# A nanobody against a type 1 fimbrial protein

The starting design was a nanobody that sat across several strands and neighboring loops of a type 1 fimbrial protein from Atlantibacter subterranea. All structures and binding outcomes here were computational predictions, and none was measured.

Target sequence: MEINIRGNIMKKALMAVAVSAMFATGASLADTNTPATLSITGTVTDSTIPVACGVSLNTASVNLTGMVSSMKNQGQNVSGGTLVSMNVTGGAQCDQLVNNYGLAYKFVGTPDNADGTVLANTATGDTAAAGVGVGVFSVTGSAYSLGAHHNAKDTHGFSLALVKLNGQTATAGNVQSTLTVQLDRL

Starting nanobody: QVQLVESGGGLVQAGGSLRLSCAASGRIFNIFFSGWFRQAPGKEREFVAVVYRNNGGTDYAHSVKGRFTISRDNAKNTVYLQMNSLKPEDTAVYYCAVTLLTRNGEQEWYWGQGTQVTVSS

In silico complex, binder last:
């Protein structure tokens, strides 16, 4: 189960990253739960209460499935992933920041132990999939780099898909991971 | 389930415009992504545009951004794709697609039959 922190920073903006874990539901790759964690970031100013803008996601969790034999490798584009929508919250001041290119999303999480470009599988034990991670993609299937900025005016969603890790042998099993969507002021 | 009925395709000269419509019926209250995809002969189906129910936001493929506009009429449960400044490379079968939100984060995709758009030089 994932603890979801919605996008309300009530006071001085402090970059807050909340990571929530979600329990995997199955013993195979086909039954993998991949948590999505809403995170709120803010800014601190010298003499004013910072504008408290946040991120809203359409879901707190997603389930991904994949077959090892047909799975793409990290670094490849992947179409047909699970779509997640996102938007900035916080009212008219935050809407104005979005429209002026003042806010960007950033995808953060534990990186994989191969190329470090996708989310690690944090499931443990005998039933955990090996050599598999969770990729974050544009809605068109272009791979996103963890930690890169995506302007909130131009980006309203992303997709998630399971991928094979480069240089490793992928095995079937469960996958558990956590994604944090940060909001950065530019 | 969900049924999708597309209309508005046809033959048009380069530089012209078309408006595609996709009317949804059935169990439509669970729809949270509505969009358009296209497939040219011999190519994979590609994303064109999406509109999100929860925030009204839109996203476009790079090749159509600025020329195509997706919109939604919630009263009619209809999604439109306004296609302006059409190019021969826009020739394809255009598919309306929707996804239904499930409580555990799984998505079910439903597709229309497709409507042909042909852009002549």
């Amino acid at each position: 189960m994932e603890i979801n922190i919605r996008g309300n920073i009530m006071k001085k903006a402090l970059m807050a990253v909340a990571v929530s874990a979600m329990f995997a539901t199955g013993a195979s790759l086909a039954d993998t739960n991949t948590p999505a964690t809403l995170s709120i970031t803010g800014t601190v100013t010298d003499s004013t209460i910072p504008v408290a803008c946040g991120v809203s996601l359409n879901t707190a969790s997603v389930n991904l499935t994949g077959m090892v034999s047909s799975m793409k490798n990290q670094g490849q584009n992947v179409s047909g992933g699970t779509l997640v929508s996102m938007n900035v919250t916080g009212g008219a001041q935050c809407d104005q920041l979005v429209n002026n290119y003042g806010l960007a999303y950033k995808f953060v999480g534990t990186p994989d132990n191969a190329d470090g470009t996708v989310l690690a599988n944090t499931a443990t034990g005998d039933t955990a999939a090996a050599g598999v991670g969770v990729g974050v993609f544009s809605v068109t299937g272009s791979a996103y780099s963890l930690g890169a900025h995506h302007n909130a005016k131009d980006t309203h969603g992303f997709s998630l898909a399971l991928v094979k890790l480069n240089g490793q042998t992928a095995t079937a099993g469960n996958v558990q991971s956590t994604l944090t969507v940060q909001l950065d002021r530019l | 389930q969900v049924q999708l009925v597309e209309s508005g395709g046809g033959l048009v000269q380069a530089g012209g415009s078309l408006r595609l419509s996709c009317a949804a019926s059935g169990r439509i209250f669970n729809i949270f992504f509505s969009g358009w995809f296209r497939q040219a002969p011999g190519k994979e189906r590609e994303f064109v545009a999406v509109v999100y129910r929860n925030n009204g936001g839109t996203d476009y493929a790079h090749s159509v951004k600025g020329r195509f506009t997706i919109s939604r009429d919630n009263a009619k449960n209809t999604v439109y794709l306004q296609m302006n400044s059409l190019k021969p490379e826009d020739t394809a079968v255009y598919y309306c697609a929707v996804t239904l939100l499930t409580r555990n984060g799984e998505q079910e995709w439903y597709w229309g039959q497709g409507t042909q758009v042909t852009v002549s030089s």

With each chain numbered sequentially, the nanobody's Phe33 in CDR1 lay over target residues Leu83 to Ser85. CDR2 reached the target's Ser85, Asn87, His156 and Gly157, while CDR3 met Asn63, Thr82 and Leu83. From the framework, Phe47 rested against target Val139 and Thr140, and Lys65 formed a salt bridge with target Asp154.

Each mutant carried one replacement and was compared with the template, meaning the best design up to that point.

## The His156 loop and CDR1

Changing aspartate 59 to leucine in CDR2 was disfavored by the calculation. The aspartate had touched target Val139 and hydrogen bonded to the His156 side chain and the backbone of His156 and Gly157. Leucine has a similar size but no polar atoms to make those bonds, which probably explained why the mutant could not be placed reliably.

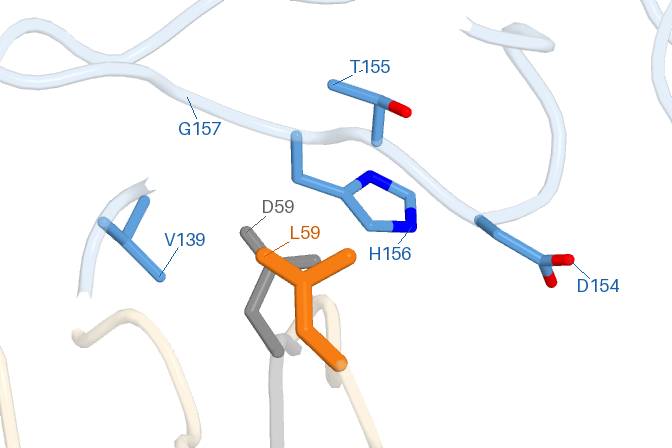
Aspartate 59 to leucine near target Val139, His156 and Gly157, with the old side chain gray, the new one orange and target residues blue. Throughout, dashed lines are the polar contacts of just the one model drawn; the discussion ignores those that don't recur across predictions.

The calculation disfavored phenylalanine 33 to tyrosine in CDR1. The original ring had covered target Leu83, Val84 and Ser85, and the mutant's position was uncertain. The added hydroxyl may have found neither room nor a partner there.

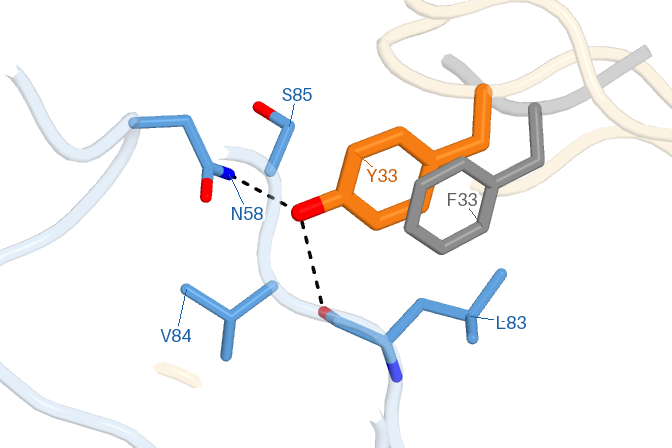
Phenylalanine 33 to tyrosine beside target Leu83, Val84 and Ser85.

Next door, phenylalanine 32 to valine was favored. The ring had only grazed target Asn58 and Leu83, and valine kept just a light touch on Asn58. The large side chain seemed dispensable, though the contacts did not explain the gain. This mutant became the template.

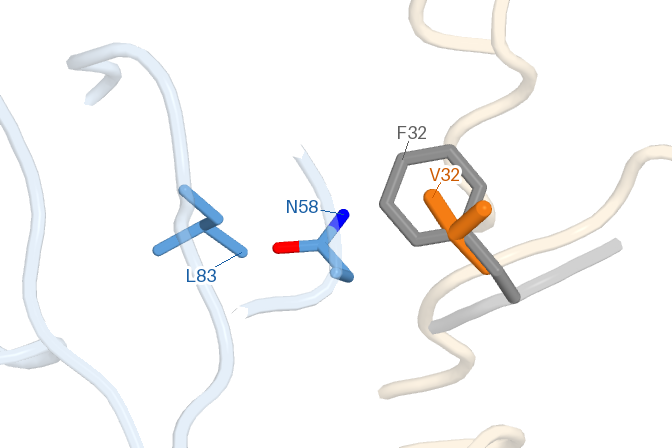
Phenylalanine 32 to valine near target Asn58 and Leu83.

Phenylalanine 33 to methionine was strongly disfavored and gave no dependable binding geometry. Methionine is hydrophobic too, but its flexible chain was presumably a poor substitute for a flat ring over target Leu83 to Ser85.

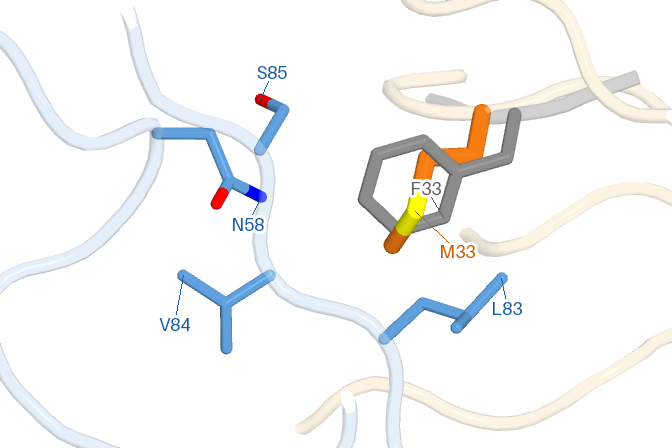
Phenylalanine 33 to methionine against target Leu83 to Ser85.

## Along the strand from Thr82 to Asn87

In CDR3, glutamine 107 to asparagine was heavily disfavored by the calculation. Glutamine had lain against target Thr82 and Leu83 and hydrogen bonded to the Leu83 backbone. The mutant had no trustworthy placement, perhaps because an amide on a chain one carbon shorter could not reach that backbone.

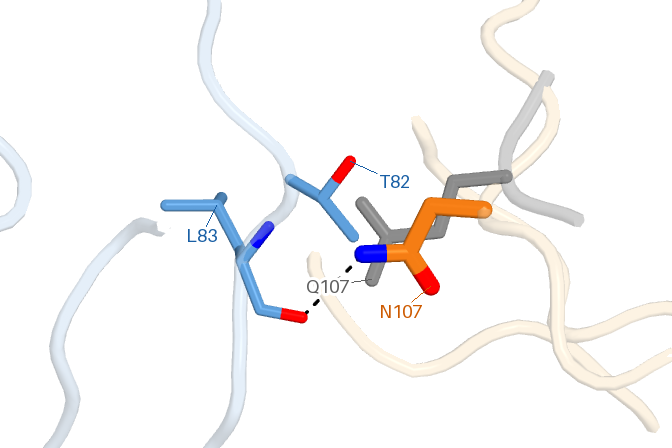
Glutamine 107 to asparagine next to target Thr82 and Leu83.

Phenylalanine 33 to isoleucine was also strongly disfavored, with the complex left uncertain. Branching close to the backbone, isoleucine probably could not spread over target Leu83, Val84 and Ser85 as the ring had.

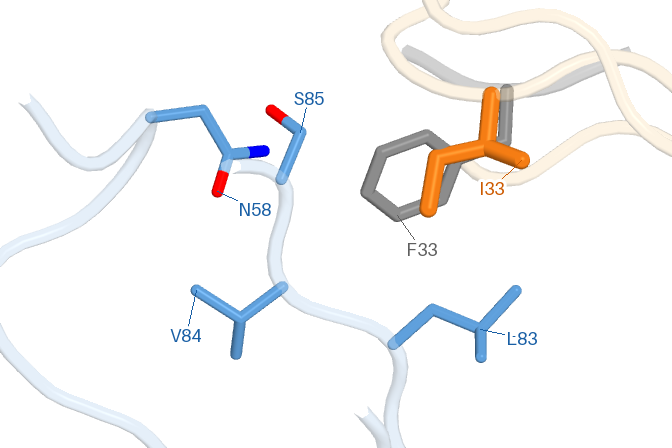
Phenylalanine 33 to isoleucine facing target Leu83, Val84 and Ser85.

The calculation sharply disfavored asparagine 55 to aspartate in CDR2. In the template, asparagine touched target Asn87 and hydrogen bonded to the Met86 backbone. Aspartate keeps the shape but swaps a hydrogen bond donor for a negative charge, a plausible reason why no reliable arrangement emerged.

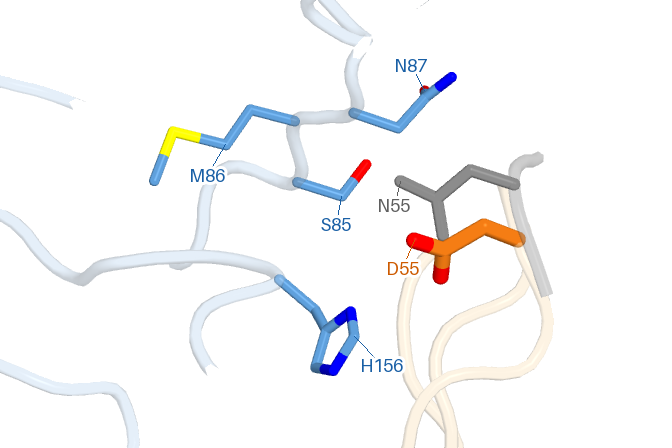
Asparagine 55 to aspartate near target Met86 and Asn87.

Tryptophan 109 to tyrosine in CDR3 was disfavored by a wide margin, and the mutant could not be docked with confidence. Tryptophan had rested on target Leu83. A smaller aromatic group may have covered too little of that hydrophobic side chain.

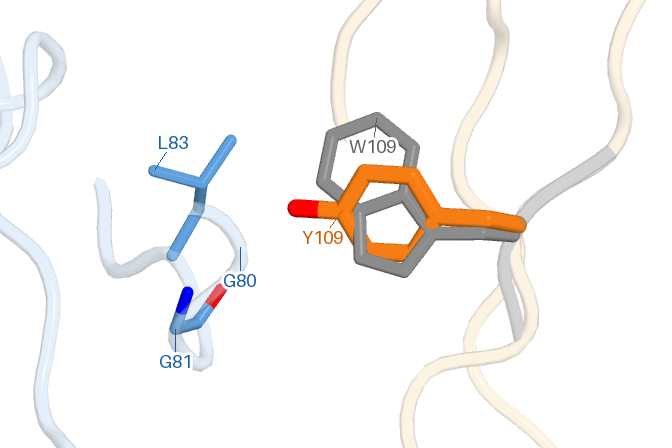
Tryptophan 109 to tyrosine, laid onto the earlier design's pose, near target Gly80, Gly81 and Leu83.

Replacing phenylalanine 33 with serine was disfavored. Serine only brushed target Leu83, giving up the ring's contacts with Val84 and Ser85, and the nanobody shifted. Its Phe37 met target Gly80, its Glu44 formed a salt bridge with target Lys72, and its Tyr52 reached Leu83, while its Gln107 stopped resting on Leu83. The new contacts apparently did not make up for the losses.

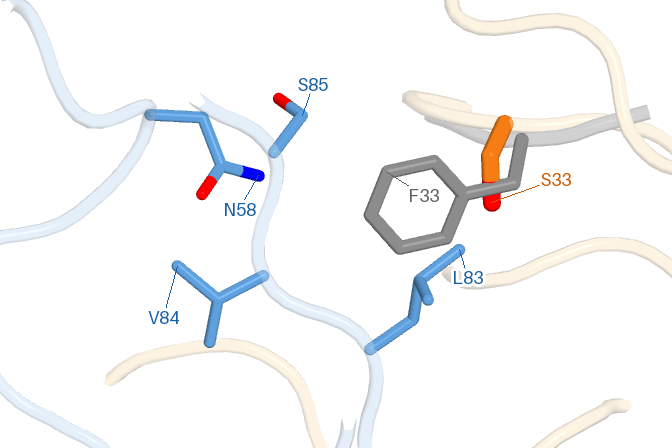
Phenylalanine 33 to serine beside target Leu83 to Ser85.

## CDR2 between Asn87 and His156

Aspartate 59 to glycine was strongly disfavored by the calculation and left the binding mode unresolved. Removing the side chain took away the group that touched target Val139 and hydrogen bonded to the side chain and backbone of His156. As with leucine, the missing carboxylate was the likely cause.

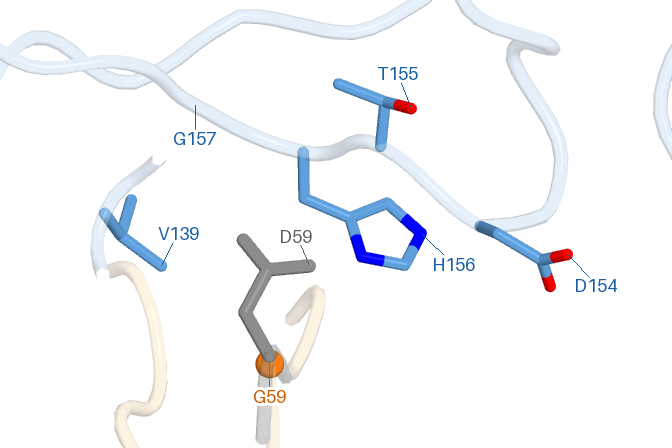
Aspartate 59 to glycine near target Val139 and His156.

Asparagine 55 to leucine was heavily disfavored as well, with no credible placement. Leucine might have touched target Asn87, but its side chain could not hydrogen bond to the Met86 backbone. Together with the aspartate mutant, this suggested a need for a neutral hydrogen bond donor.

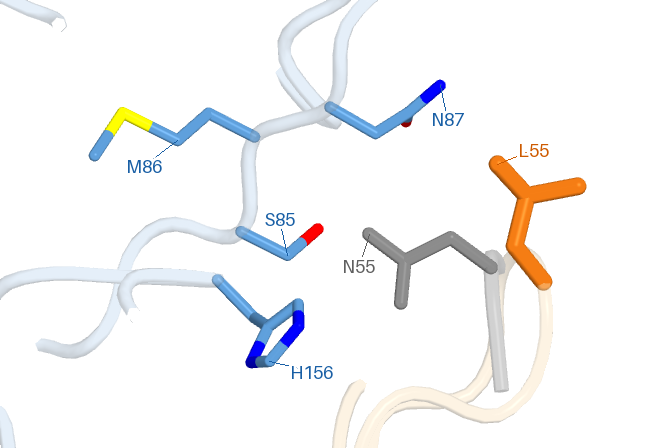
Asparagine 55 to leucine next to target Met86 and Asn87.

The calculation strongly disfavored tyrosine 52 to asparagine. The tyrosine ring had spanned target Ser85, His156 and Gly157, linking two stretches of the target chain. A short polar side chain probably left that space unfilled, and the mutant's orientation was uncertain.

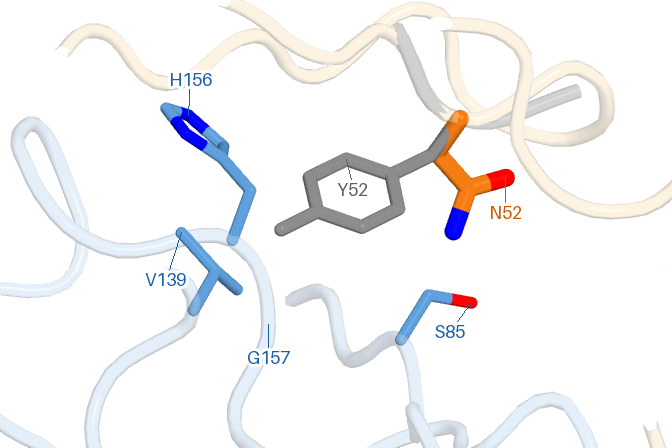
Tyrosine 52 to asparagine, laid onto the earlier design's pose, near target Ser85, His156 and Gly157.

## The Asn63 and Leu83 strands

Glutamine 107 to tryptophan was sharply disfavored and yielded no reliable complex. The bulky ring probably could not reproduce glutamine's fit against target Thr82 and Leu83 or its bond to the Leu83 backbone. Given the asparagine result, both reach and shape appeared to matter.

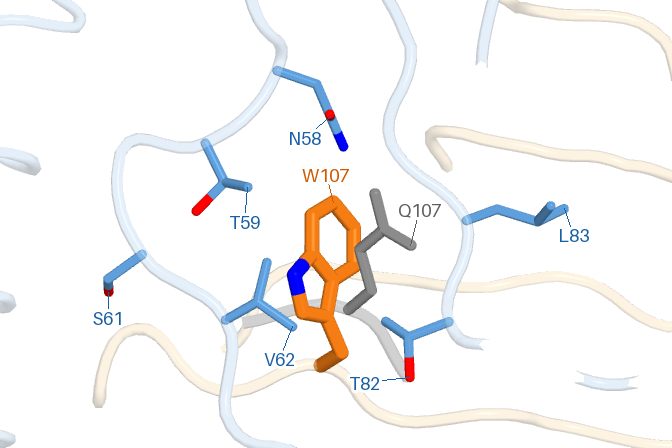
Glutamine 107 to tryptophan near target Val62, Thr82 and Leu83.

Shortening glutamate 106 to aspartate in CDR3 was disfavored by the calculation. Aspartate kept glutamate's contact with target Asn63 and added a hydrogen bond to it. The nanobody shifted, bringing its Leu101 against target Thr59 and its Gly105 into a backbone hydrogen bond with Asn63. These added contacts did not explain the poorer outcome.

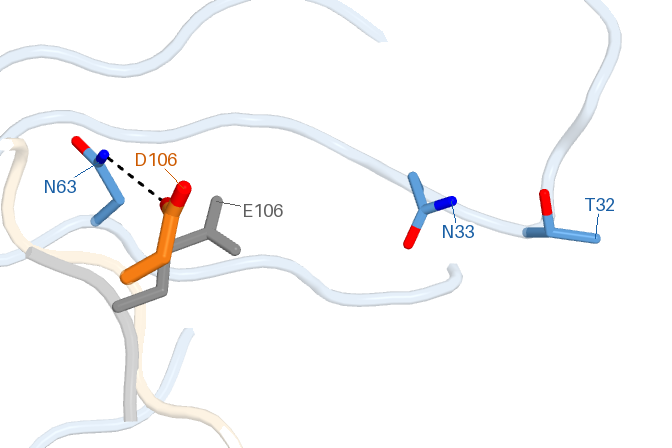
Glutamate 106 to aspartate near target Thr32, Asn33 and Asn63.

Phenylalanine 33 to valine was disfavored, and its placement was doubtful. Valine was probably too short to cover target Leu83 to Ser85. Aliphatic, small polar and hydroxylated aromatic side chains had all fallen short here, suggesting a fit specific to phenylalanine.

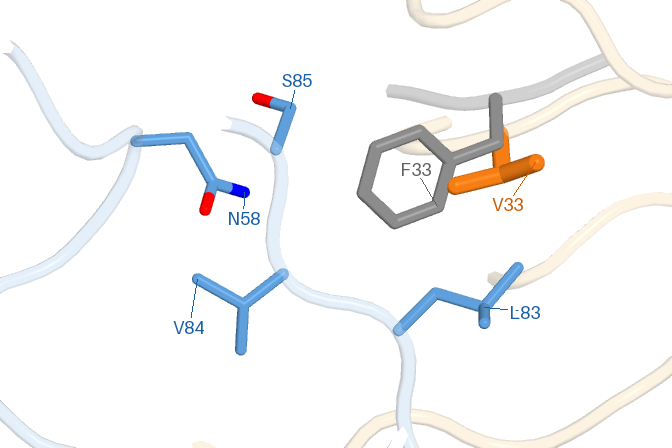
Phenylalanine 33 to valine facing target Leu83, Val84 and Ser85.

Glycine 105 to leucine in CDR3 was strongly favored by the calculation. Glycine had scarcely reached target Asn63, whereas leucine lay along Ser61, Val62 and Asn63 and formed a backbone-to-backbone hydrogen bond with Asn63. The nanobody's Leu101 gained contact with target Thr59, although its Gln107 no longer rested on Leu83.

The backbone bond and the Thr59 contact had also appeared in the disfavored Asp106 mutant, so the gain probably owed much to the leucine side chain covering this strand. The mutant became the template, carrying Val32 and Leu105.

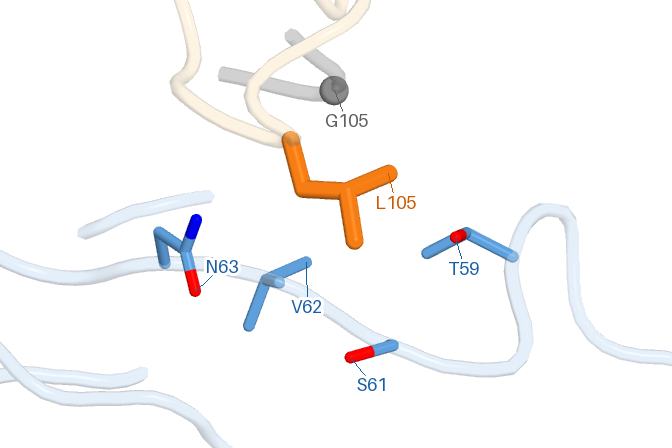
Glycine 105 to leucine beside target Ser61, Val62 and Asn63.

## The surface around Val139 and His156

The calculation strongly favored tyrosine 52 to tryptophan in CDR2. Tryptophan retained tyrosine's contacts with target Ser85, His156 and Gly157 and extended to Leu83 and Val139. The nanobody's Val32 now met Leu83, while its Phe33 lost Val84 and Ser85 and its Asn54 lost a hydrogen bond to Ser85. The broader ring's hydrophobic coverage seemed to outweigh those losses, consistent with the poor result for the small asparagine. Trp52 joined Val32 and Leu105 in the template.

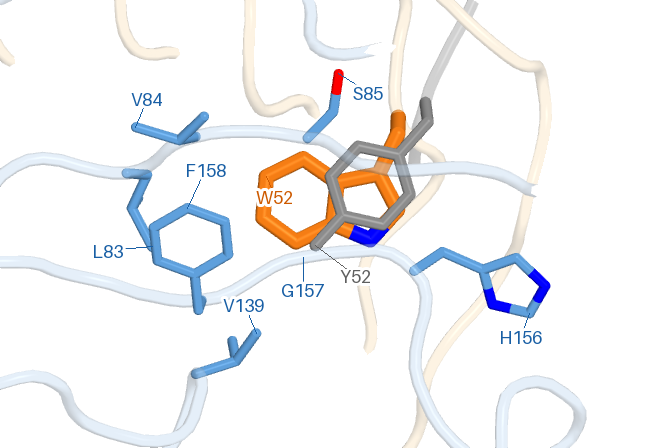
Tyrosine 52 to tryptophan among target Leu83, Ser85, Val139, His156 and Gly157.

Aspartate 59 to lysine was strongly disfavored, with no dependable model of the complex. In this template, aspartate touched target Thr155 and His156 and hydrogen bonded to both the backbone and side chain of His156. Lysine is longer, oppositely charged and unable to accept those bonds, so it probably lacked the same anchor as leucine and glycine.

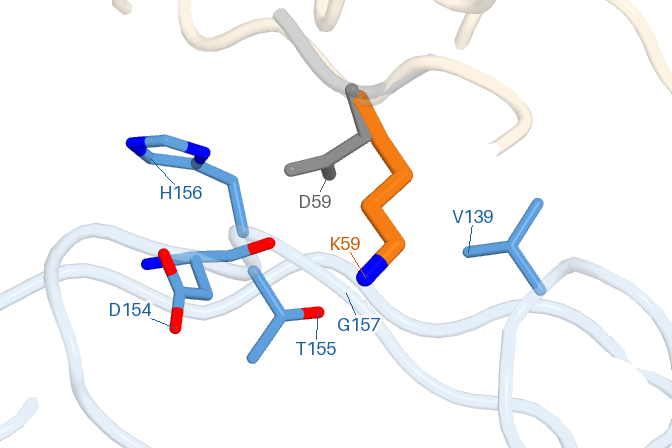
Aspartate 59 to lysine, laid onto the earlier design's pose, near target Asp154, Thr155 and His156.

## What the predictions favored on this target

The best design combined phenylalanine 32 to valine, tyrosine 52 to tryptophan and glycine 105 to leucine. The calculation strongly favored it over the starting nanobody, and its interface was predicted with confidence.

Final nanobody: QVQLVESGGGLVQAGGSLRLSCAASGRIFNIVFSGWFRQAPGKEREFVAVVWRNNGGTDYAHSVKGRFTISRDNAKNTVYLQMNSLKPEDTAVYYCAVTLLTRNLEQEWYWGQGTQVTVSS

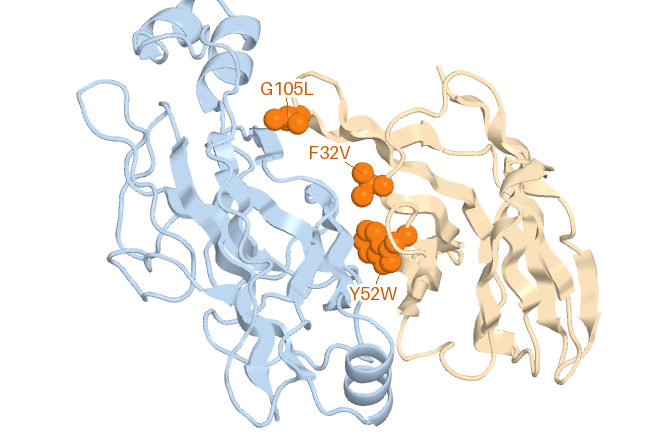
The whole final complex, with the target pale blue, the nanobody pale orange and the side chains that differ from the start as orange spheres.

The predictions favored broad hydrophobic cover around target Leu83, supplied by the nanobody's Phe33, Trp109 and Trp52, with Trp52 bridging across to Val139 and His156. They also favored leucine at nanobody position 105, along target Ser61 to Asn63, and valine over phenylalanine at the lightly engaged position 32.

Around this core, the preferred polar side chains were ones that reached the target's backbone: Asp59 as an acceptor at His156, Asn55 as a neutral amide at Met86, and Gln107 with the length to reach Leu83. The framework contacts of Phe47 and Lys65 persisted but were not tested.

The replacements to avoid, by these predictions, were those that shrank the aromatic side chains at 33, 52 or 109, added a hydroxyl at 33, shortened Glu106, or altered the length, charge or hydrogen bonding of the polar anchors at 55, 59 and 107.